Researcher: The target is ribosome maturation factor RimM from Erysipelothrix.

Target sequence: MELINIGIIQKPFGIRGEVKIMPKTDFVKERFAKGNHIMMELNGKSYPFVIESMRNHKGSVLVKFEGLDTLNDVEHFHQGELFISKEMMHELPEDEYYFSDLEDCHVFSNNIELGIVSEVMDTPAHPILRVKAEDRDILIPFVEKFIAGVDIDEKRIDVDWMEGL

Starting minibinder: MKELSFEEEYRLFRAIIKAFYKYGSITKEEKEKFLRELEEARRKQDKEYLEKLEKIFFKIFLTRKPQPRQ

Co-folded model of the target and the binder:
């Protein structure tokens, strides 16, 4: 089973069971939505949780897990890593993609293969595709302006990108 | 070290079982069975049994699609 890191618990917030999360995903609202099933890895153990609520507070993401209602319930969760599996990724809009789905896709510009995606880099503004070409890496922002099409089943990404200009 | 005590693990796992039933991820029969076994593990203070139950429950979580609820 493939696990995708979506955040790290920093510390409890308040007395009602909320925790402050450092997110590791572009899709915070979707990943931490009420009712989602996630798992925490802490001290070599895995704990599956259901999200009760998520809210933003001064640039931080605050999450509450169902049934964990007090500070005592969550005070030991410092540095817990939060994950989802691809099998639990439901309700994702059709035109949105997980970074893991973009990896290993063949990238084409004007029907000429540029290379293969080796990595998707998460930046504050937008994801960036690292495309491994024959003798160099090509960095392509994953934004609608440059991405003409994505076909995950065929492992193909078509781009409108002119390197060097 | 941030290890949970036996009682903290018990309370955490009990809450997890109830949450999964609330959201439709396990049946009423499964919830009742896991809660019975968990109370037995607590009564005996049997840490190894508690951990065994957690692993079985986690396997169910990994092999079933949860039903989303809003």
């Amino acid at each position: 089973m493939e696990l995708i890191n979506i955040g790290i618990i920093q510390k409890p917030f308040g007395i009602r069971g909320e925790v402050k999360i450092m997110p590791k995903t572009d899709f915070v609202k979707e990943r931490f939505a009420k009712g989602n099933h996630i798992m925490m890895e802490l001290n070599g153990k895995s704990y599956p949780f259901v999200i009760e609520s998520m809210r933003n507070h001064k640039g931080s993401v605050l999450v509450k897990f169902e049934g964990l209602d007090t500070l005592n319930d969550v005070e030991h969760f410092h540095q817990g890593e939060l994950f989802i599996s691809k099998e639990m990724m439901h309700e994702l809009p059709e035109d949105e993609y997980y970074f893991s789905d973009l990896e290993d896709c063949h990238v084409f510009s004007n029907n000429i293969e540029l290379g293969i995606v080796s990595e998707v880099m998460d930046t504050p503004a937008h994801p960036i595709l690292r495309v491994k070409a024959e003798d160099r890496d090509i960095l392509i922002p994953f934004v609608e302006k440059f991405i003409a099409g994505v076909d995950i089943d065929e492992k193909r990404i078509d781009v409108d990108w002119m390197e060097g200009l | 070290m941030k290890e949970l005590s036996f009682e903290e693990e018990y309370r955490l796992f009990r809450a997890i079982i109830k949450a999964f039933y609330k959201y439709g991820s396990i049946t009423k029969e499964e919830k009742e069975k896991f809660l019975r076994e968990l109370e037995e593990a607590r009564r005996k203070q049997d840490k190894e049994y508690l951990e065994k139950l957690e692993k079985i429950f986690f396997k169910i979580f990994l092999t079933r699609k949860p039903q989303p609820r809003q």

Modeller: Every structure here is model-generated, and every effect on binding is predicted from those structures, not measured.

Researcher: What does E9I do in the binder's first helix?

Modeller: It is predicted to bind worse than the start. An acidic side chain becomes a branched hydrocarbon, but neither design can be placed reliably on the target, so no contact explains the difference.

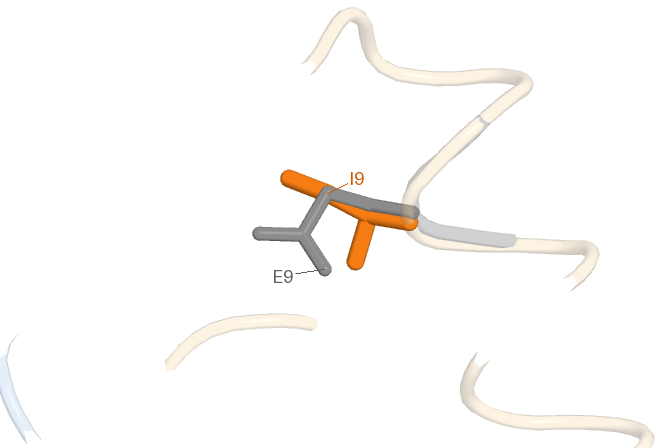
E9I with the old binder overlaid on the new pose, the old side chain gray and the new orange; target residues, blue in close-ups, are too distant to appear. Only one of the repeated predictions is pictured each time, with dashes for its possible hydrogen bonds; only those that persist from model to model count as bonds in the text.

Researcher: And F20Y, further along that helix?

Modeller: Predicted binding is weaker than for the start. The ring gains a hydroxyl, but where it meets the target is uncertain.

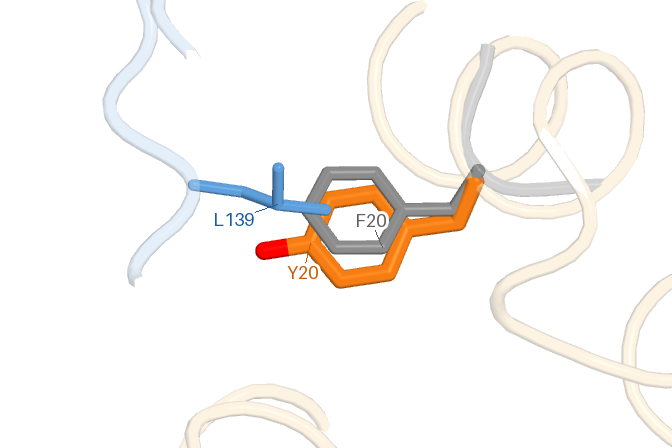
F20Y near target Leu139, with the old binder overlaid on the new pose.

Researcher: What about E9K/Y23I/E51K?

Modeller: This mutant is a poorer predicted binder. It reverses charges on the first and third helices and removes an aromatic ring. Without a dependable pose, the cause stays open.

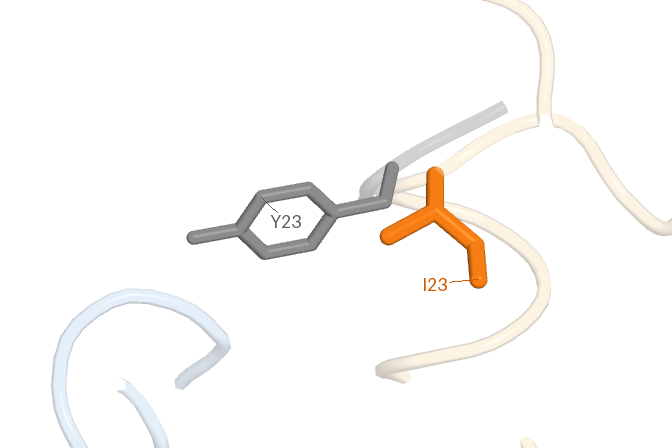
Y23I with the old binder overlaid on the new pose and no target residue near enough to draw.

Researcher: How does A15L fare?

Modeller: Predicted affinity falls. Leucine adds hydrophobic bulk to the first helix, and the binder's placement remains unresolved.

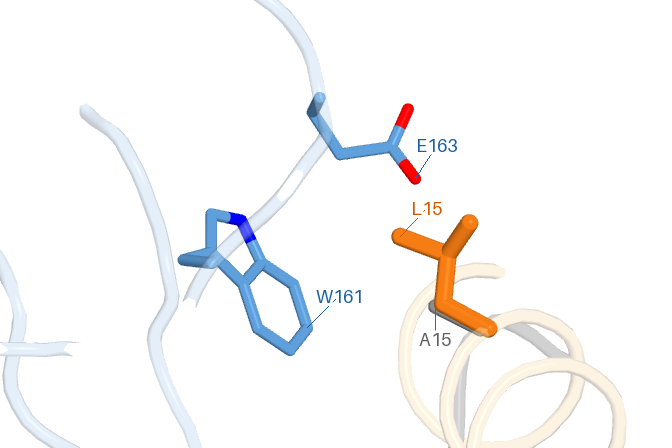
A15L near target Trp161 and Glu163, with the old binder overlaid on the new pose.

Researcher: And I16F/Y23H/P68N?

Modeller: The combination is predicted to be damaging. The first helix gains a phenyl ring and trades tyrosine for histidine, while the tail loses a rigid proline. There are no trustworthy contacts to interpret.

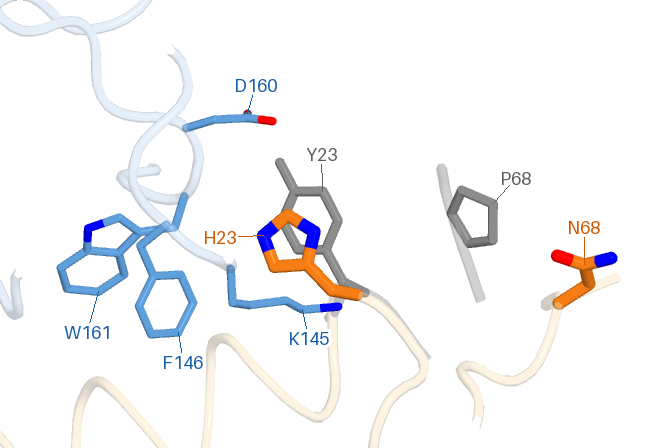
Y23H and P68N near target Lys145, Phe146, Asp160 and Trp161, with the old binder overlaid on the new pose.

Researcher: What does L62P do in the third helix?

Modeller: It is predicted to bind worse. Proline lacks the backbone NH that helical hydrogen bonding uses, so it may fray the helix end, though that inference rests on chemistry alone.

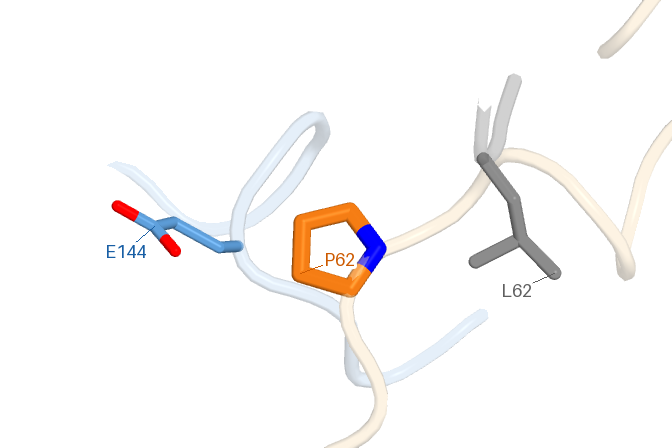
L62P near target Glu144, with the old binder overlaid on the new pose.

Researcher: And A19K, back in the first helix?

Modeller: Predicted binding weakens. A methyl group becomes a long, positively charged chain, with no clear docking arrangement before or after.

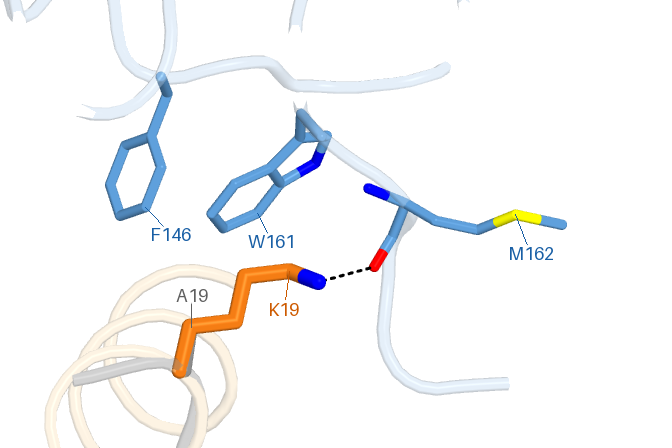
A19K near target Phe146, Trp161 and Met162, with the old binder overlaid on the new pose.

Researcher: What about E9P?

Modeller: It is predicted to be damaging. Proline could distort the first helix, but isoleucine also fares worse here, so losing glutamate may matter too. The pose is too uncertain to tell.

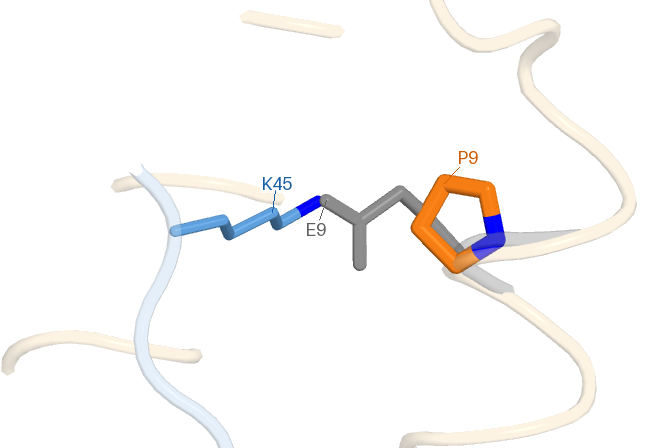
E9P near target Lys45, with the old binder overlaid on the new pose.

Researcher: And A19L?

Modeller: Predicted affinity falls, and the start remains the running best. Contacts are again unreliable, but since charged and hydrophobic replacements both lose, binder position 19 may favor a small side chain.

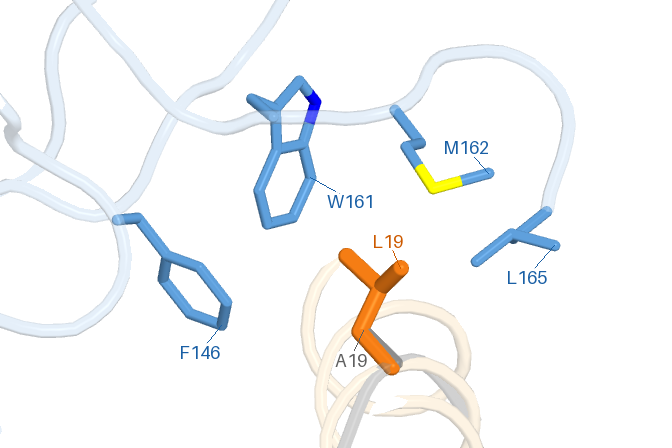
A19L near target Phe146, Trp161, Met162 and Leu165, with the old binder overlaid on the new pose.

Researcher: How does I16A fare?

Modeller: It is predicted to bind far better and becomes the running best. The binder now has a well-defined pose, with Ala16 of its first helix resting against target Pro48. A methyl group plausibly lets the helix lie close to that rigid ring, whereas isoleucine would hold it away. The poorer mutant containing I16F fits this reading, although it carries other mutations.

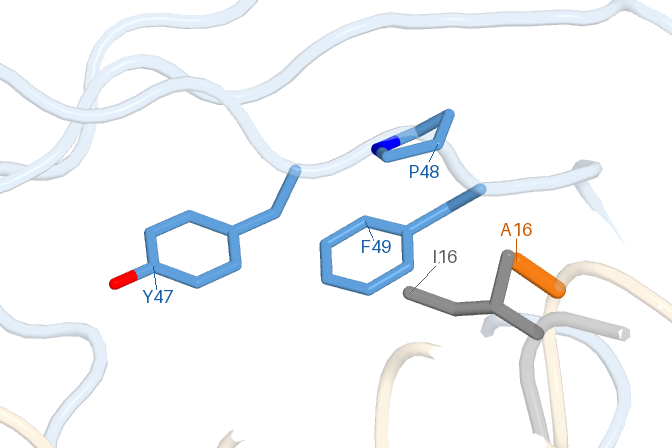
I16A with target Tyr47, Pro48 and Phe49.

Researcher: On that background, what does S25I do?

Modeller: Predicted affinity rises, so it joins I16A in the running best. In the loop after the first helix, binder Ser25 touches target His37 and hydrogen-bonds to it. Isoleucine gives up the bond but keeps the contact, perhaps covering the ring better with its larger nonpolar surface.

Changes elsewhere may contribute. Binder Leu4 gains contact with target Phe77, binder Glu8 with target His76, and binder Arg11 hydrogen-bonds to the backbone of target Asn72. Glu8 also escapes the like charge of target Glu75. In exchange, binder Leu12 leaves target Leu68, and binder Glu54 loses its salt bridge to target Lys45.

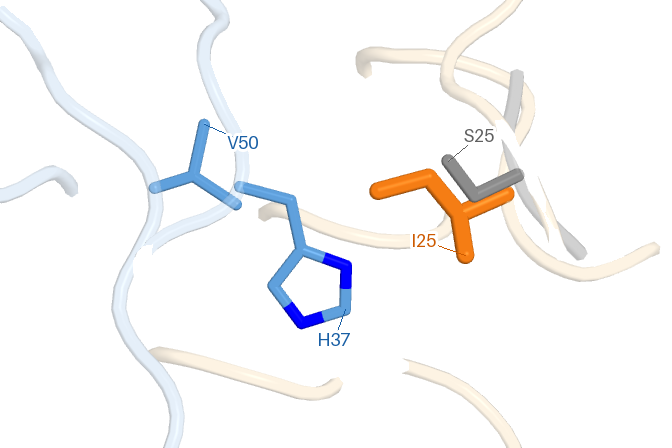
S25I with target His37 and Val50.

Researcher: What about L4R/A15K/F20Y?

Modeller: Predicted binding is far weaker, and the mutant no longer docks convincingly. In the running best, binder Leu4 nestles among target Leu42, Tyr47, His76 and Phe77, binder Ala15 lies against target Gly67 and Leu68, and binder Phe20 meets target His37, Pro48 and Val50. Long, charged chains probably suit the first two, largely nonpolar, sites poorly, because burying a charge strips away its water. No single mutation can be blamed, however.

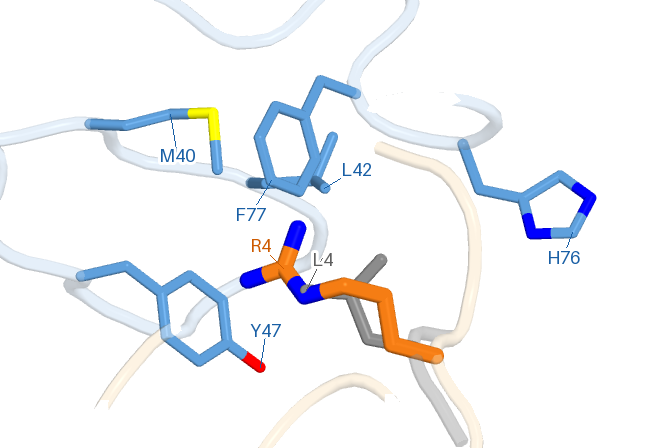
L4R with target Met40, Leu42, Tyr47, His76 and Phe77, the mutant overlaid on the earlier design's pose.

Researcher: And M1Q/L12I/F20Y?

Modeller: This is a better predicted binder, and all three mutations enter the running best. At the binder's N-terminus, Met1 only grazes target Asn43. Gln1 lies against target Asn43 and His78 and hydrogen-bonds to both the backbone and side chain of His78, so an amide seems suited to this polar edge.

Binder Ile12 keeps leucine's contacts with target Tyr47, Phe49 and Phe77 but drops Pro48, while binder Tyr20 has the same partners as phenylalanine. Target His37 also gains backbone hydrogen bonding with binder Phe61 and Arg64, and contact with binder Pro66. Credit belongs to the set, particularly as F20Y alone fares worse on the starting design.

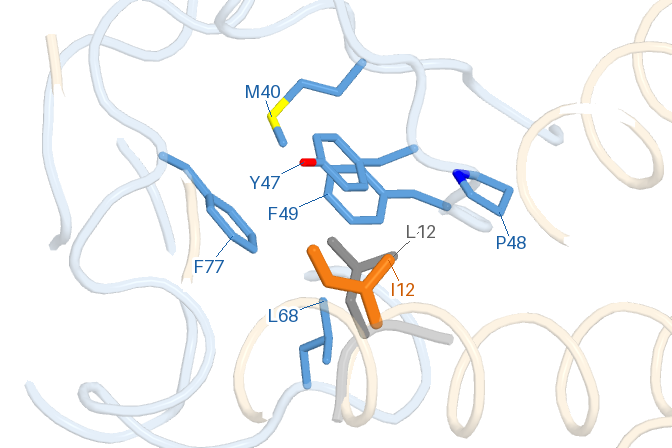
L12I with target Met40, Tyr47, Pro48, Phe49, Leu68 and Phe77.

Researcher: How does Q1M/A15S/I25L compare?

Modeller: It is predicted to bind worse than the running best. Restoring methionine removes the hydrogen bonds to target His78. Binder Ser15 keeps alanine's contacts and adds a hydrogen bond to the backbone of target Gly67, while binder Leu25 still meets target His37. The lost terminal bonds may be the cost, or serine's new bond may not repay the removal of water from its hydroxyl.

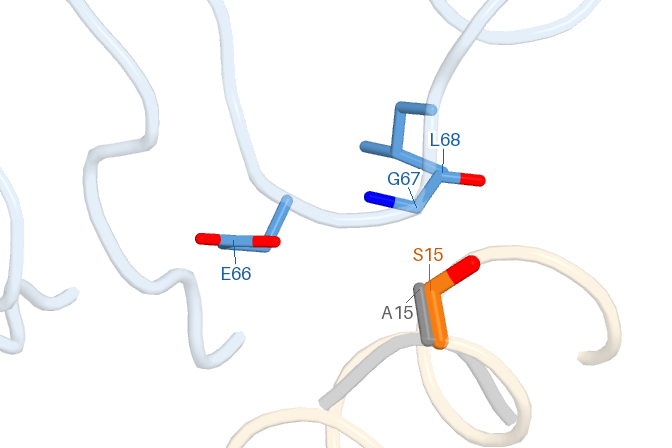
A15S with target Glu66, Gly67 and Leu68.

Researcher: What about F13Y/A15S/Y23R, all in the first helix?

Modeller: Predicted affinity falls. Binder Tyr13 stays against target Tyr47 and Pro48 and adds a hydrogen bond to the backbone of target Ser46, and binder Ser15 again bonds to target Gly67. Binder Tyr23 lies across target Gly35, Val50 and Glu66, hydrogen-bonding to the last. Arginine forms a salt bridge with Glu66, but loses Val50 and approaches the positive charge of target Lys34.

Meanwhile, binder Lys22 moves clear of Lys34 but loses its own bridge to Glu66. The mutant may simply exchange one salt bridge for another while sacrificing aromatic packing, though the mutations' effects are not separated.

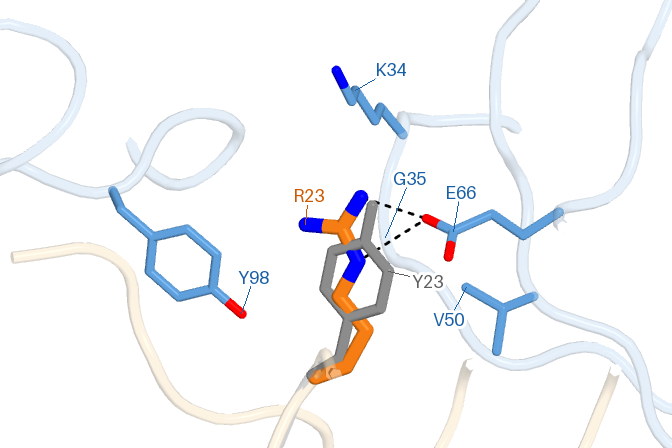
Y23R with target Lys34, Gly35, Val50, Glu66 and Tyr98, the old binder overlaid on the new pose.

Researcher: And L4Y, in the N-terminal loop?

Modeller: The mutation is predicted to be damaging. Tyrosine retains leucine's target partners, Leu42, Tyr47, His76 and Phe77, and adds a hydrogen bond to the His76 backbone. Yet binder Gln1 loses its bonds to target His78, and binder Glu8 no longer rests against His76. Accommodating the larger ring seems to disturb its neighbors.

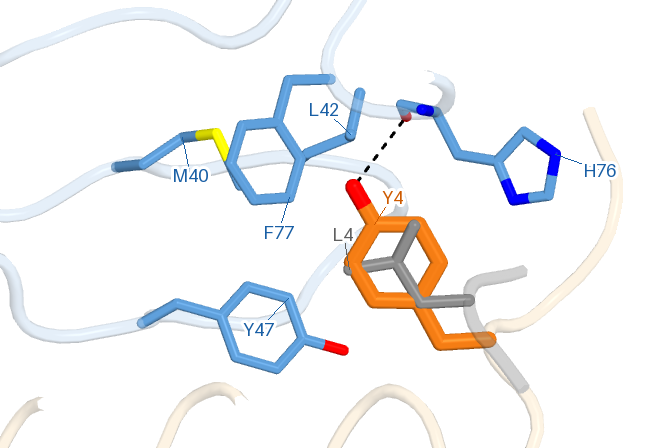
L4Y with target Met40, Leu42, Tyr47, His76 and Phe77.

Researcher: What does F61L do in the third helix?

Modeller: It is predicted to bind far worse. Binder Phe61 sits among target Leu3, His37, Ile38, Met39, Ile84 and Ser85, all in strands, and its backbone hydrogen-bonds to His37. Leucine instead touches target Pro48 and Met88, and the pose shifts. Binder Phe13 loses target Tyr47 and Pro48, and gains such as a salt bridge from binder Glu54 to target Lys45 do not compensate. The broad, flat ring apparently anchors the binder in a way that a smaller hydrophobic side chain cannot.

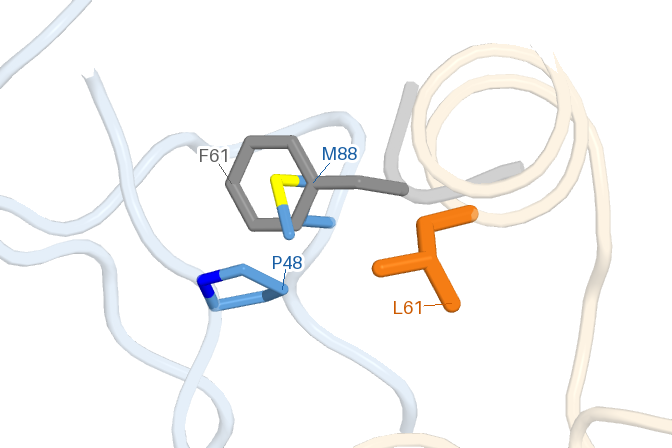
F61L with target Pro48 and Met88, the old binder overlaid on the new pose.

Researcher: And Y20V/E54L/F57V?

Modeller: This mutant is a much poorer predicted binder. Where binder Tyr20 covers target His37, Pro48 and Val50, valine merely brushes His37. On the third helix, binder Glu54 contacts target Lys45 and Ser46 and hydrogen-bonds to the Ser46 backbone. Leucine's side chain cannot make that bond and only skims Ser46 and Pro48. Binder Val57 hardly reaches Pro48, on which phenylalanine rests.

Binder Phe58 picks up target Ser46 and Tyr47, but binder Gln1 loses its hydrogen bonds. Thinner packing around Pro48 is a likely cause, with each mutation's share unknown.

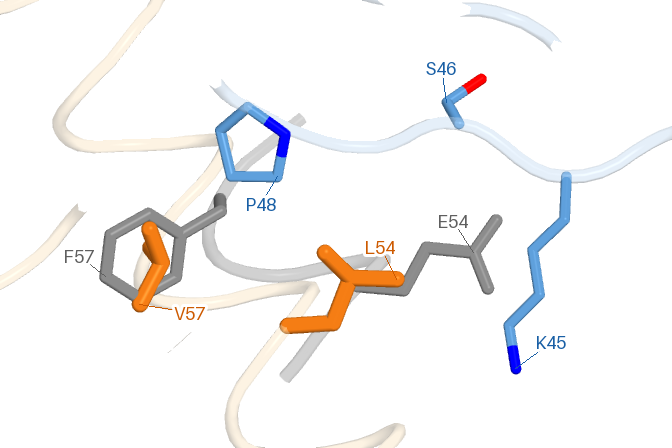
E54L and F57V with target Lys45, Ser46 and Pro48.

Researcher: What about E9W?

Modeller: It is predicted to be tolerated, with binding about unchanged, and the running best keeps glutamate. Binder Glu9 forms a salt bridge with target Lys45 and both touches and hydrogen-bonds to target Tyr47. Tryptophan lies against the same residues without those polar bonds. Its broad surface may offset their loss, along with the loss of some contacts made by binder Gln1 and Phe13.

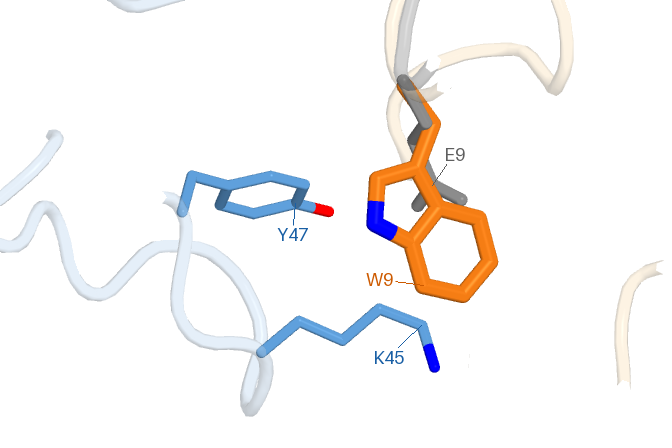
E9W with target Lys45 and Tyr47.

Researcher: Which design ranks highest overall?

Modeller: The one carrying M1Q/L12I/I16A/F20Y/S25I. It is predicted to bind far better than the start, and its interface is modelled with confidence.

Its sequence: QKELSFEEEYRIFRAAIKAYYKYGIITKEEKEKFLRELEEARRKQDKEYLEKLEKIFFKIFLTRKPQPRQ

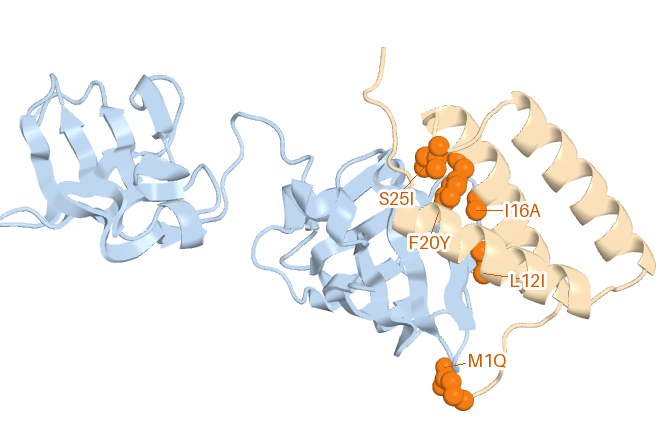
The final complex, with the target pale blue, the binder pale orange and side chains that differ from the start as orange spheres.

Researcher: So what does this target want from a binder?

Modeller: The predictions favor close packing over the target strands bearing His37 and Tyr47 through Val50. The clearest preferences are a small alanine at binder position 16, against target Pro48, and phenylalanine at binder position 61, against the patch around target Met39 and Ile84. Alanine also appears preferable at binder positions 15 and 19, on less direct evidence.

Around these, the favored binder sets aromatic rings at 13, 20 and 57 against target Pro48, and tyrosine at 23 against target Val50 and Glu66. Its aliphatic Leu4 and Ile12 meet target Tyr47 and Phe77, and its Ile25 covers target His37. Polar side chains serve the edges: binder Gln1 with target His78, binder Glu54 with target Ser46, and binder Glu9, where tryptophan does about as well, with target Lys45. Several of these preferences rest only on combined mutations.

The predictions argue against bulk at the binder's close-lying alanines, smaller replacements for its interface rings, proline at helical positions 9 and 62, and tyrosine or probably a charge at position 4. They also give little reason to add a hydrogen bond or salt bridge if it displaces neighboring contacts.